A phenylalanine on one of the target's helices marks this binding site, with two helices of the starting miniprotein modelled against its ring. The target is an HTH LuxR-type domain-containing protein from Serratia. All structures and binding outcomes here come from computation, with no experiment behind them.

Target sequence: MKYKPAINIYGVDSFFKYGVESVLADIPLHLPLEPGQAIPQIDIWVISQKCLTDVLPFVNRAAPKIPSIVFCSERCQRLLQGTPTDWSVCLFDLDITITRLKQELQKKLSMLFLMGRFDVNSPPKLNLSEMERETVRHLSMGHSPHRVAQLTHKSVKTISTHKRNSMKRLGVFSNQELMMKVKILGLH

Starting binder: PEELIREWEKQPIDSKTLAFLATVRKMRENGTKLIDEKVEELAEKLRKAKSYEDIEKISDYYRNL

The predicted pose of the binder on its target:
């Protein structure tokens, strides 16, 4: 008996769906399956990144444990780094070539079949200091840096430094990205 | 046509490239006559397509040969 993963595709046109299915069918996965072994379901997402919020339908879906292949921009990938390790996600650039995709998917699907999940991108350890975490929490509530300085009894310069260091550790480059990343990671 | 297919596989994933590969697969499943010639025609027409509707019309034609 020949097994294929069940595939659900979100956020794409019909040719993207048919094309990705064709790529998956060309990948040689001849791993022996044990009797009664479940056929893995795979979700496929394309996140257009017209708005930073375009990532939220993926993040908010109740089933991040369903193995997911996500095509998105480098910015979206930075926002998704550090998601919980129990998510089974692999990320690809929107401009990946078919040849590269086949090579990478062969590796990822072999891992899925052997281990029951994609290998996670190693989540960066979130090594925010207590002060950095406090600063980010206040900023995420909508407080200005001046207001945060008042609330924490620190200079505005100190708050700016904590914000900048936090942004560096979180891999974000704008206030909008910082706010989104805090929301995705639940840093409150 | 294997060489042409490999050339298209070096392109970024997009609707034209995916339509090309999926349509070629369907043509092979259908046993399309003169398939090498038809695959080259398909590639040329898809390169010139300017809209999703064009891609769809081109793909449908070759899938139904």
């Amino acid at each position: 008996m020949k097994y294929k993963p069940a595939i659900n595709i979100y956020g794409v046109d019909s040719f993207f769906k048919y094309g990705v299915e064709s790529v998956l069918a060309d990948i040689p996965l001849h791993l022996p399956l044990e009797p009664g072994q479940a056929i893995p379901q795979i979700d496929i997402w394309v996140i257009s990144q017209k708005c930073l919020t375009d990532v939220l339908p993926f993040v908010n879906r109740a089933a991040p444990k369903i193995p997911s292949i996500v095509f998105c921009s480098e910015r979206c990938q930075r926002l998704l780094q550090g998601t919980p390790t129990d998510w089974s996600v692999c990320l690809f650039d929107l401009d990946i070539t078919i040849t590269r995709l086949k090579q990478e998917l062969q590796k990822k699907l072999s891992m899925l079949f052997l281990m029951g999940r994609f290998d996670v991108n190693s989540p960066p350890k979130l090594n925010l200091s207590e002060m950095e975490r406090e600063t980010v929490r206040h900023l995420s509530m909508g407080h200005s840096p001046h207001r945060v300085a008042q609330l924490t009894h620190k200079s505005v310069k100190t708050i700016s430094t904590h914000k900048r260091n936090s942004m560096k550790r979180l891999g974000v480059f704008s206030n909008q990205e910082l706010m989104m990343k805090v929301k995705i990671l639940g840093l409150h | 046509p294997e060489e042409l297919i490999r050339e298209w596989e070096k392109q970024p994933i997009d609707s034209k490239t995916l339509a090309f590969l999926a349509t070629v697969r369907k043509m092979r499943e259908n046993g399309t006559k003169l398939i090498d010639e038809k695959v080259e025609e398909l590639a040329e027409k898809l390169r010139k397509a300017k809209s999703y509707e064009d891609i769809e019309k081109i793909s449908d034609y070759y899938r139904n040969l």

That phenylalanine is the target's Phe15, which meets the binder's second and fourth helices. Nearby, the end of the binder's first helix and the following loop form backbone hydrogen bonds with target Ile96, Ile98 and Thr99. Each variant changes the binder and is compared with the working design, the best one so far.

Problem: Does the P12M/L18K variant gain or lose affinity for the target?

Solution: It loses predicted affinity and is set aside. Binder Pro12, in the loop, rests on target Asp95, while Leu18, in the second helix, lies against target Phe16 and Gly19. The variant has no reliable pose. Losing proline's stiffness or putting a charge on a nonpolar patch could each be costly.

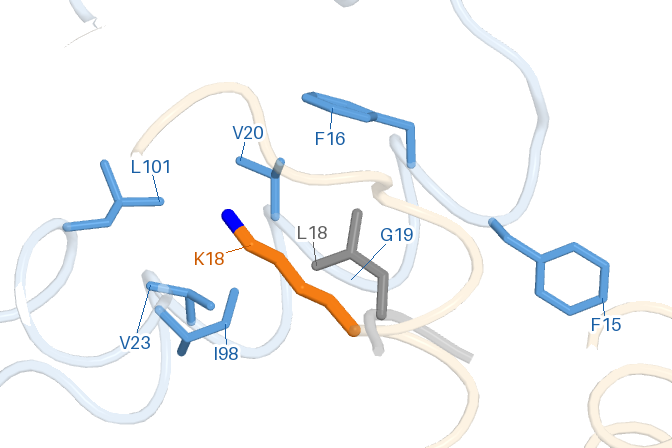
L18K, overlaid on the earlier pose near target Phe16, Gly19 and Ile98, with the old side chain gray, the new one orange and target residues blue. These views use one predicted model apiece and draw its polar contacts as dashes; the text follows the consensus of the predictions, so the two can differ.

Problem: Does E9T/L18I/E56M hold onto the target as well as before?

Solution: No, it is predicted to hold less well, and its placement is uncertain. Binder Glu9, in the first helix, has a salt bridge to target Lys102 that threonine cannot make. Isoleucine reshapes the contact with target Phe16, and methionine replaces fourth-helix Glu56 against target Phe15. Their effects cannot be separated.

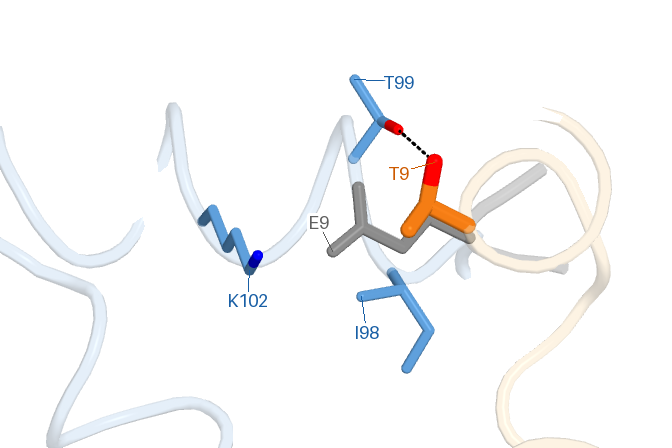
E9T beside target Ile98, Thr99 and Lys102.

Problem: Is E9R/E56L bad news for binding?

Solution: Yes, predicted binding suffers, with no dependable pose. Arginine puts a positive charge where binder Glu9 pairs with target Lys102, so repulsion is plausible. Leucine looks compatible with target Phe15, but any benefit is hidden. The starting binder remains the working design.

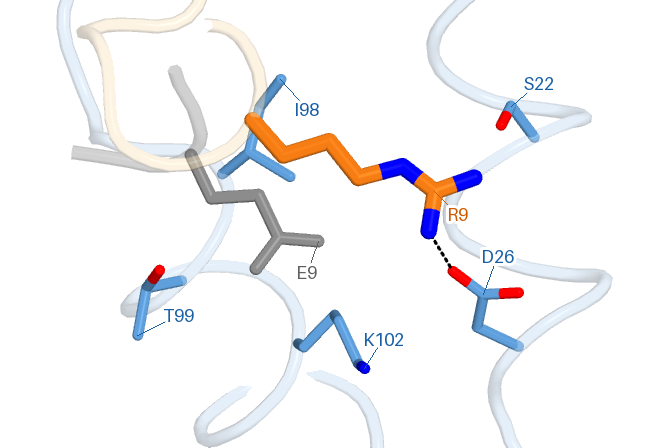
E9R near target Asp26, Ile98 and Lys102.

Problem: Does Q11E/R63M gain or lose affinity?

Solution: Neither; computed affinity is about unchanged, and the changes are not kept. In the fourth helix, binder Met63 settles on target Phe15, which Arg63 only grazes. However, binder Ile55 loses that ring, and loop residue Glu11 lacks the backbone hydrogen bond that Gln11 makes to target Ile98. Gains and losses may cancel.

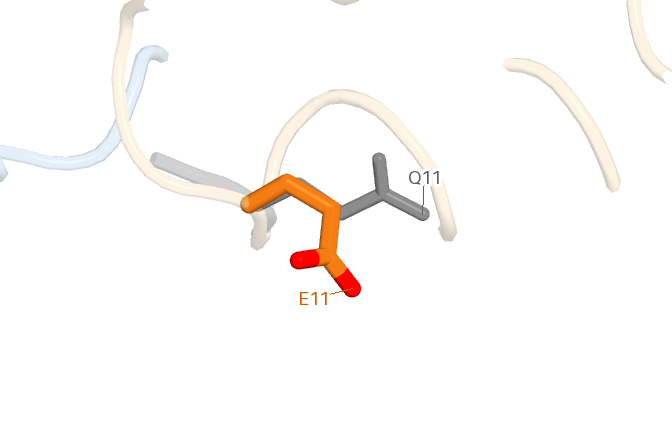
Q11E, with no target residue close enough to be drawn.

Problem: Does E9S/A22D/R25H keep as good a grip on the target?

Solution: No, the expected grip weakens, and the variant cannot be placed with confidence. Serine gives up the salt bridge to target Lys102. In the second helix, aspartate brings charge to where binder Ala22 meets the ring of target Tyr18, probably a poor match. Binder Arg25 only brushes target Ser22 and Ala25, so histidine's role is unclear.

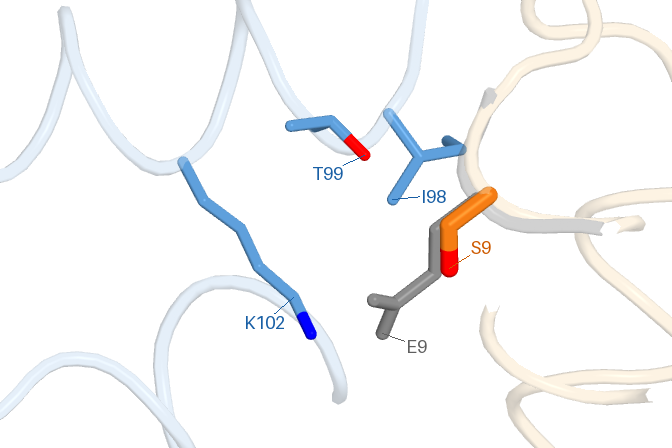
E9S beside target Ile98, Thr99 and Lys102.

Problem: Does E9L/I13Y spell trouble for binding?

Solution: Yes, modelled binding falls, and no convincing pose emerges. Binder Ile13 reaches from the loop in among target Phe16, Phe71, Ile96 and Ile98. Tyrosine may be too bulky and polar for that space, while leucine at position 9 also forfeits the salt bridge.

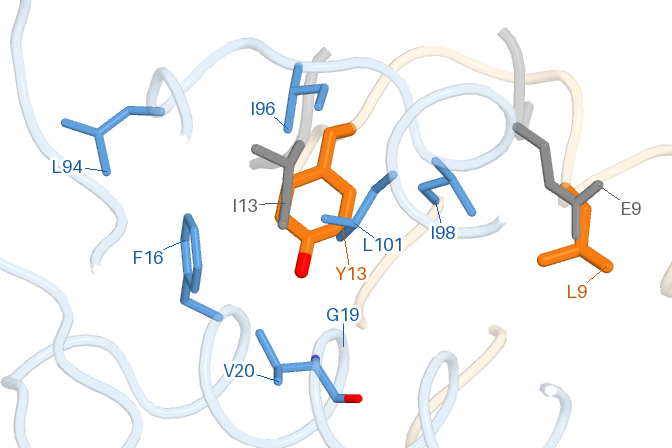
I13Y and E9L, with target Phe16, Leu94, Ile96 and Ile98.

Problem: Does D14N/L18F raise or lower affinity?

Solution: It raises predicted affinity and becomes the working design. Binder Phe18 keeps leucine's contacts with target Phe16 and Gly19 and adds Phe15, Val20 and Ile98. Binder Ile13 also picks up target Leu94. A broad ring plausibly fills the hollow beside the target's glycine better. Loop position 14 makes no lasting contact as either residue, though removing its charge could still contribute.

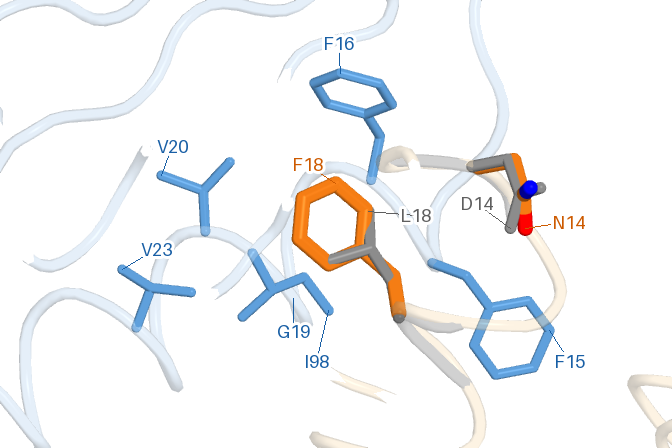
L18F and D14N, with target Phe15, Phe16, Gly19, Val20 and Ile98.

Problem: Does E9W/S59A hold on as well as the working design?

Solution: No, it is predicted to hold far less well, with no trustworthy pose. Binder Glu9 pairs with target Lys102 but also lies near the like charge of target Asp26, and tryptophan removes both interactions. Alanine strips the hydroxyl from fourth-helix Ser59, which touches target Phe15. These contacts do not settle which change matters.

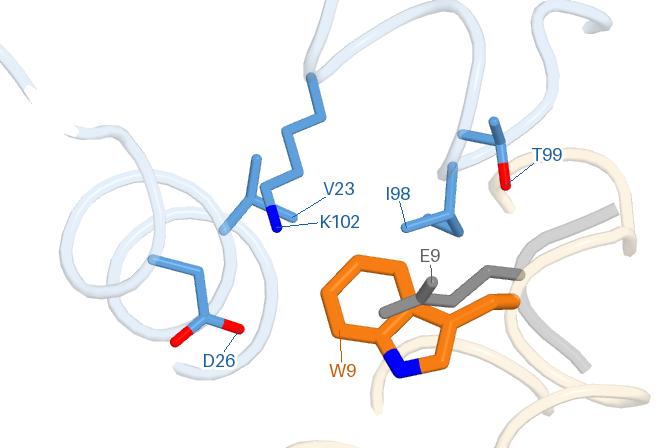
E9W near target Val23, Asp26, Ile98 and Lys102.

Problem: Is E9W/I13V/L21V bad news for binding?

Solution: No, it is good news: predicted binding rises sharply, and all three changes carry forward. Binder Trp9 keeps the backbone hydrogen bonds and lies against target Ile98 and Lys102, trading the salt bridge for packing and removing the repulsion with Asp26. Val13 retains isoleucine's contacts, and second-helix Val21 still meets target Ile98. Binder Phe18 exchanges target Val20 for Leu101.

Since E9W also appears in the previous variant, its value seems to depend on its companions. The smaller valines may let the rings settle, or S59A may have masked a benefit.

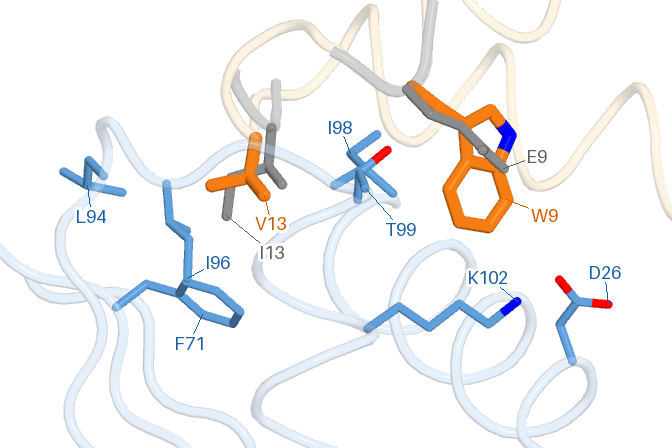
I13V and E9W, with target Phe71, Ile96, Ile98 and Lys102.

Problem: Does P12S/N14F/T17F gain or lose affinity?

Solution: It loses much of its computed affinity and has no secure pose. Serine replaces the proline resting on target Asp95. Binder Asn14 only skims target Phe16, as second-helix Thr17 does target Ile98. Two new rings might crowd these margins, and the loop may loosen without proline.

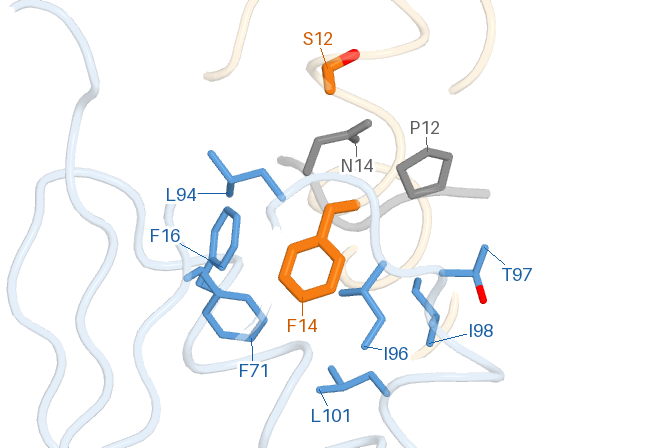
N14F and P12S, overlaid on the earlier pose near target Phe16, Ile96 and Ile98.

Problem: Does F18H/E56R hold the target as firmly as before?

Solution: No, the predicted hold is far weaker and the pose uncertain. Binder Phe18 nestles among target Phe15, Phe16, Gly19, Ile98 and Leu101, where a smaller, polar histidine is probably a poor fit. Arginine also reverses the charge at binder position 56, beside target Phe15, so the cause may be shared.

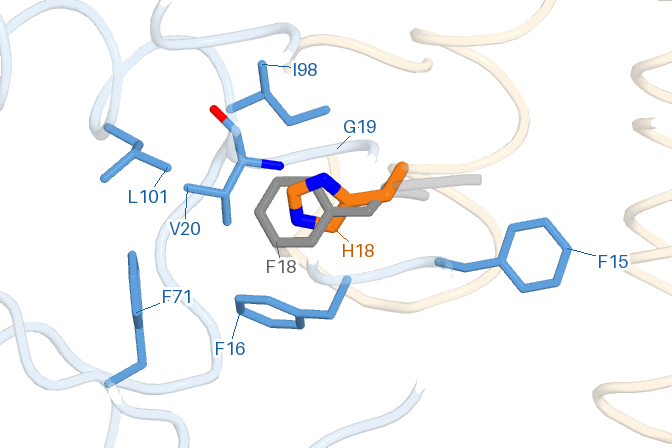
F18H among target Phe15, Phe16, Ile98 and Leu101.

Problem: Is K10R/R25K a setback for binding?

Solution: Yes, expected binding drops steeply, leaving no reliable pose. Binder Lys10, in the first helix, only grazes target Thr97 and Thr99, while Arg25 rests on target Ser22. Both changes preserve charge, and these modest contacts do not explain so large a loss.

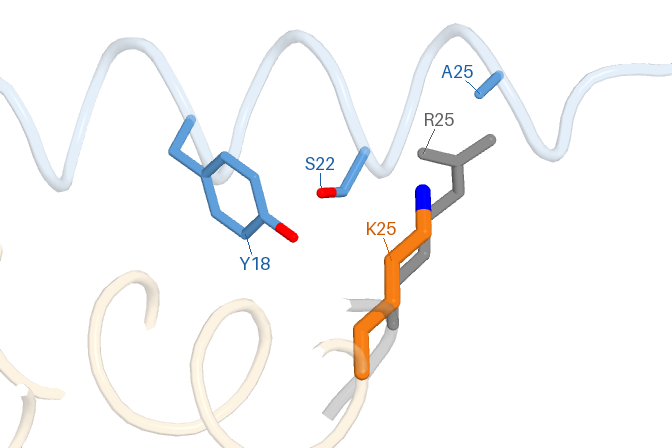
R25K near target Tyr18, Ser22 and Ala25.

Problem: Does K10A/S15T gain or lose affinity?

Solution: It gains predicted affinity and becomes the working design. In the second helix, binder Thr15 keeps serine's hydrogen bond to target Asp13 and now packs against Asp13 and Phe15, presumably helped by its extra methyl group. Binder Ala10 stays as peripheral as lysine was, and Arg25 gains contact with target Ala25. Threonine offers the clearer explanation, but is not tested alone.

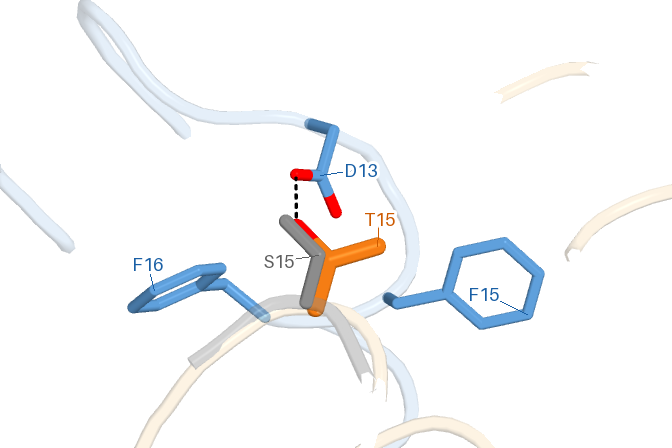
S15T beside target Asp13, Phe15 and Phe16.

Problem: Does T17F/R25M hang on as well as before?

Solution: No, modelled binding is far poorer, without a credible pose. In the working design, binder Arg25 lies on target Ser22 and Ala25 and forms a salt bridge with Asp26, which methionine cannot do. T17F again accompanies a large loss, suggesting there is little room for a ring near target Ile98 at this position.

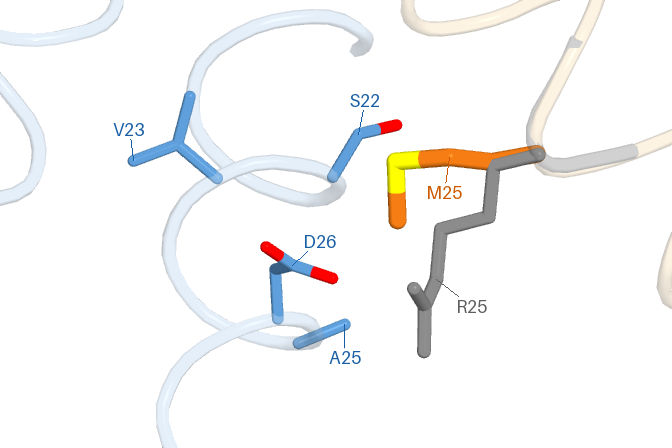
R25M, overlaid on the earlier pose near target Ser22, Ala25 and Asp26.

Problem: Is V13W/Y52F bad news for binding?

Solution: Yes, predicted binding suffers badly, and the placement is doubtful. Binder Val13 fits against target Phe71, Ile96 and Ile98 and bonds to the Ile96 backbone. Tryptophan, like tyrosine earlier, may overfill this spot. Fourth-helix Tyr52, against target Asp13 and Phe15, also loses the hydroxyl available for hydrogen bonding to target Ser14 in the starting binder.

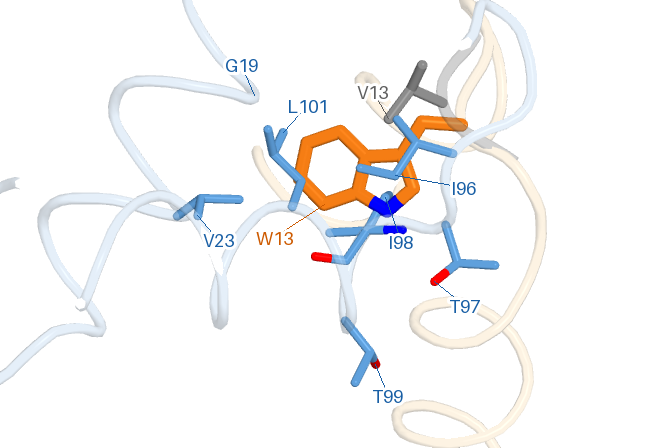
V13W, overlaid on the earlier pose near target Ile96, Ile98 and Leu101.

Problem: Does W9N/Q11I/T15H gain or lose affinity?

Solution: It loses a great deal of predicted affinity. Binder Asn9 keeps the backbone hydrogen bonds and target Ile98, but gives up tryptophan's packing on target Val23, Asp26 and Lys102. Ile11 loses the backbone bond to target Ile98. His15 still bonds to target Asp13 but leaves Phe15, and binder Val13 slips off target Phe71. Most hydrogen bonds survive, which suggests that the packing around them matters too.

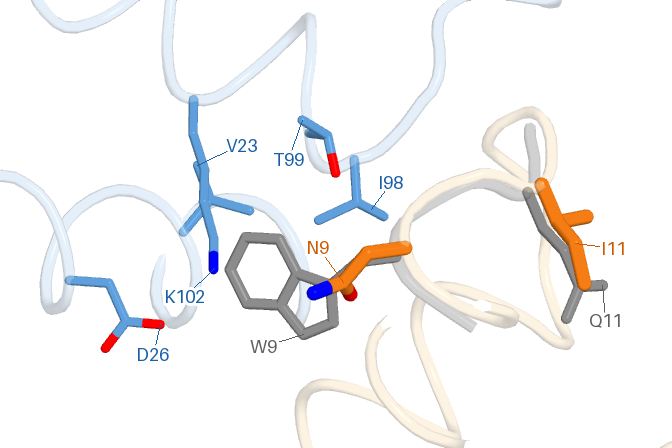
W9N and Q11I, with target Val23, Asp26, Ile98 and Lys102.

Problem: Does P12F/Y52N hold the target as well as before?

Solution: No, its computed hold is far weaker, with no well-defined pose. Phenylalanine removes the proline that meets target Asp95 and may brace the binder's loop. Asparagine removes the binder ring lying against target Asp13 and Phe15. Either could account for the loss.

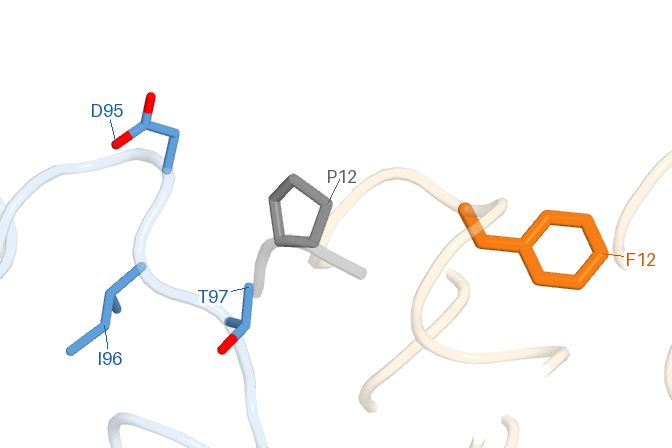
P12F, overlaid on the earlier pose near target Asp95, Ile96 and Thr97.

The best design overall is the K10A/S15T variant, which carries E9W/K10A/I13V/D14N/S15T/L18F/L21V relative to the start. It is predicted to bind far better than the starting binder, with a confidently modelled interface.

Final binder: PEELIREWWAQPVNTKTFAFVATVRKMRENGTKLIDEKVEELAEKLRKAKSYEDIEKISDYYRNL

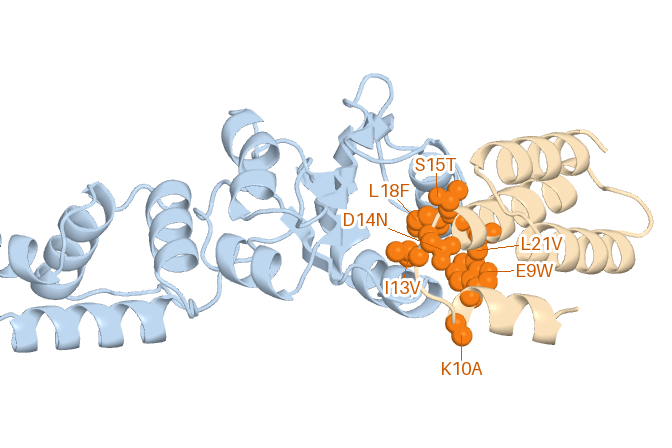
The whole final complex, with the target pale blue, the binder pale orange and side chains that differ from the start as orange spheres.

The predictions favor a binder that pairs its backbone with target Ile96, Ile98 and Thr99 and surrounds those bonds with well-fitted nonpolar side chains. That means phenylalanine at binder position 18, between target Phe16 and Ile98, and tryptophan at 9, against target Val23 and Lys102, accompanied by compact valines at 13 and 21.

They also favor threonine at binder position 15 to bond with target Asp13, and arginine at 25 to pair with target Asp26. Binder Gln11 and Pro12 are worth keeping in the loop, as is Ala22 against target Tyr18. Binder Ala19, Tyr52, Ile55, Glu56 and Ser59 maintain the cover over target Phe15.

The modelled losses caution against large rings at binder positions 13 and 17, polar or charged residues at 18, and replacing Pro12, Arg25 or Tyr52. Every variant combines several changes, so each of these preferences remains an inference.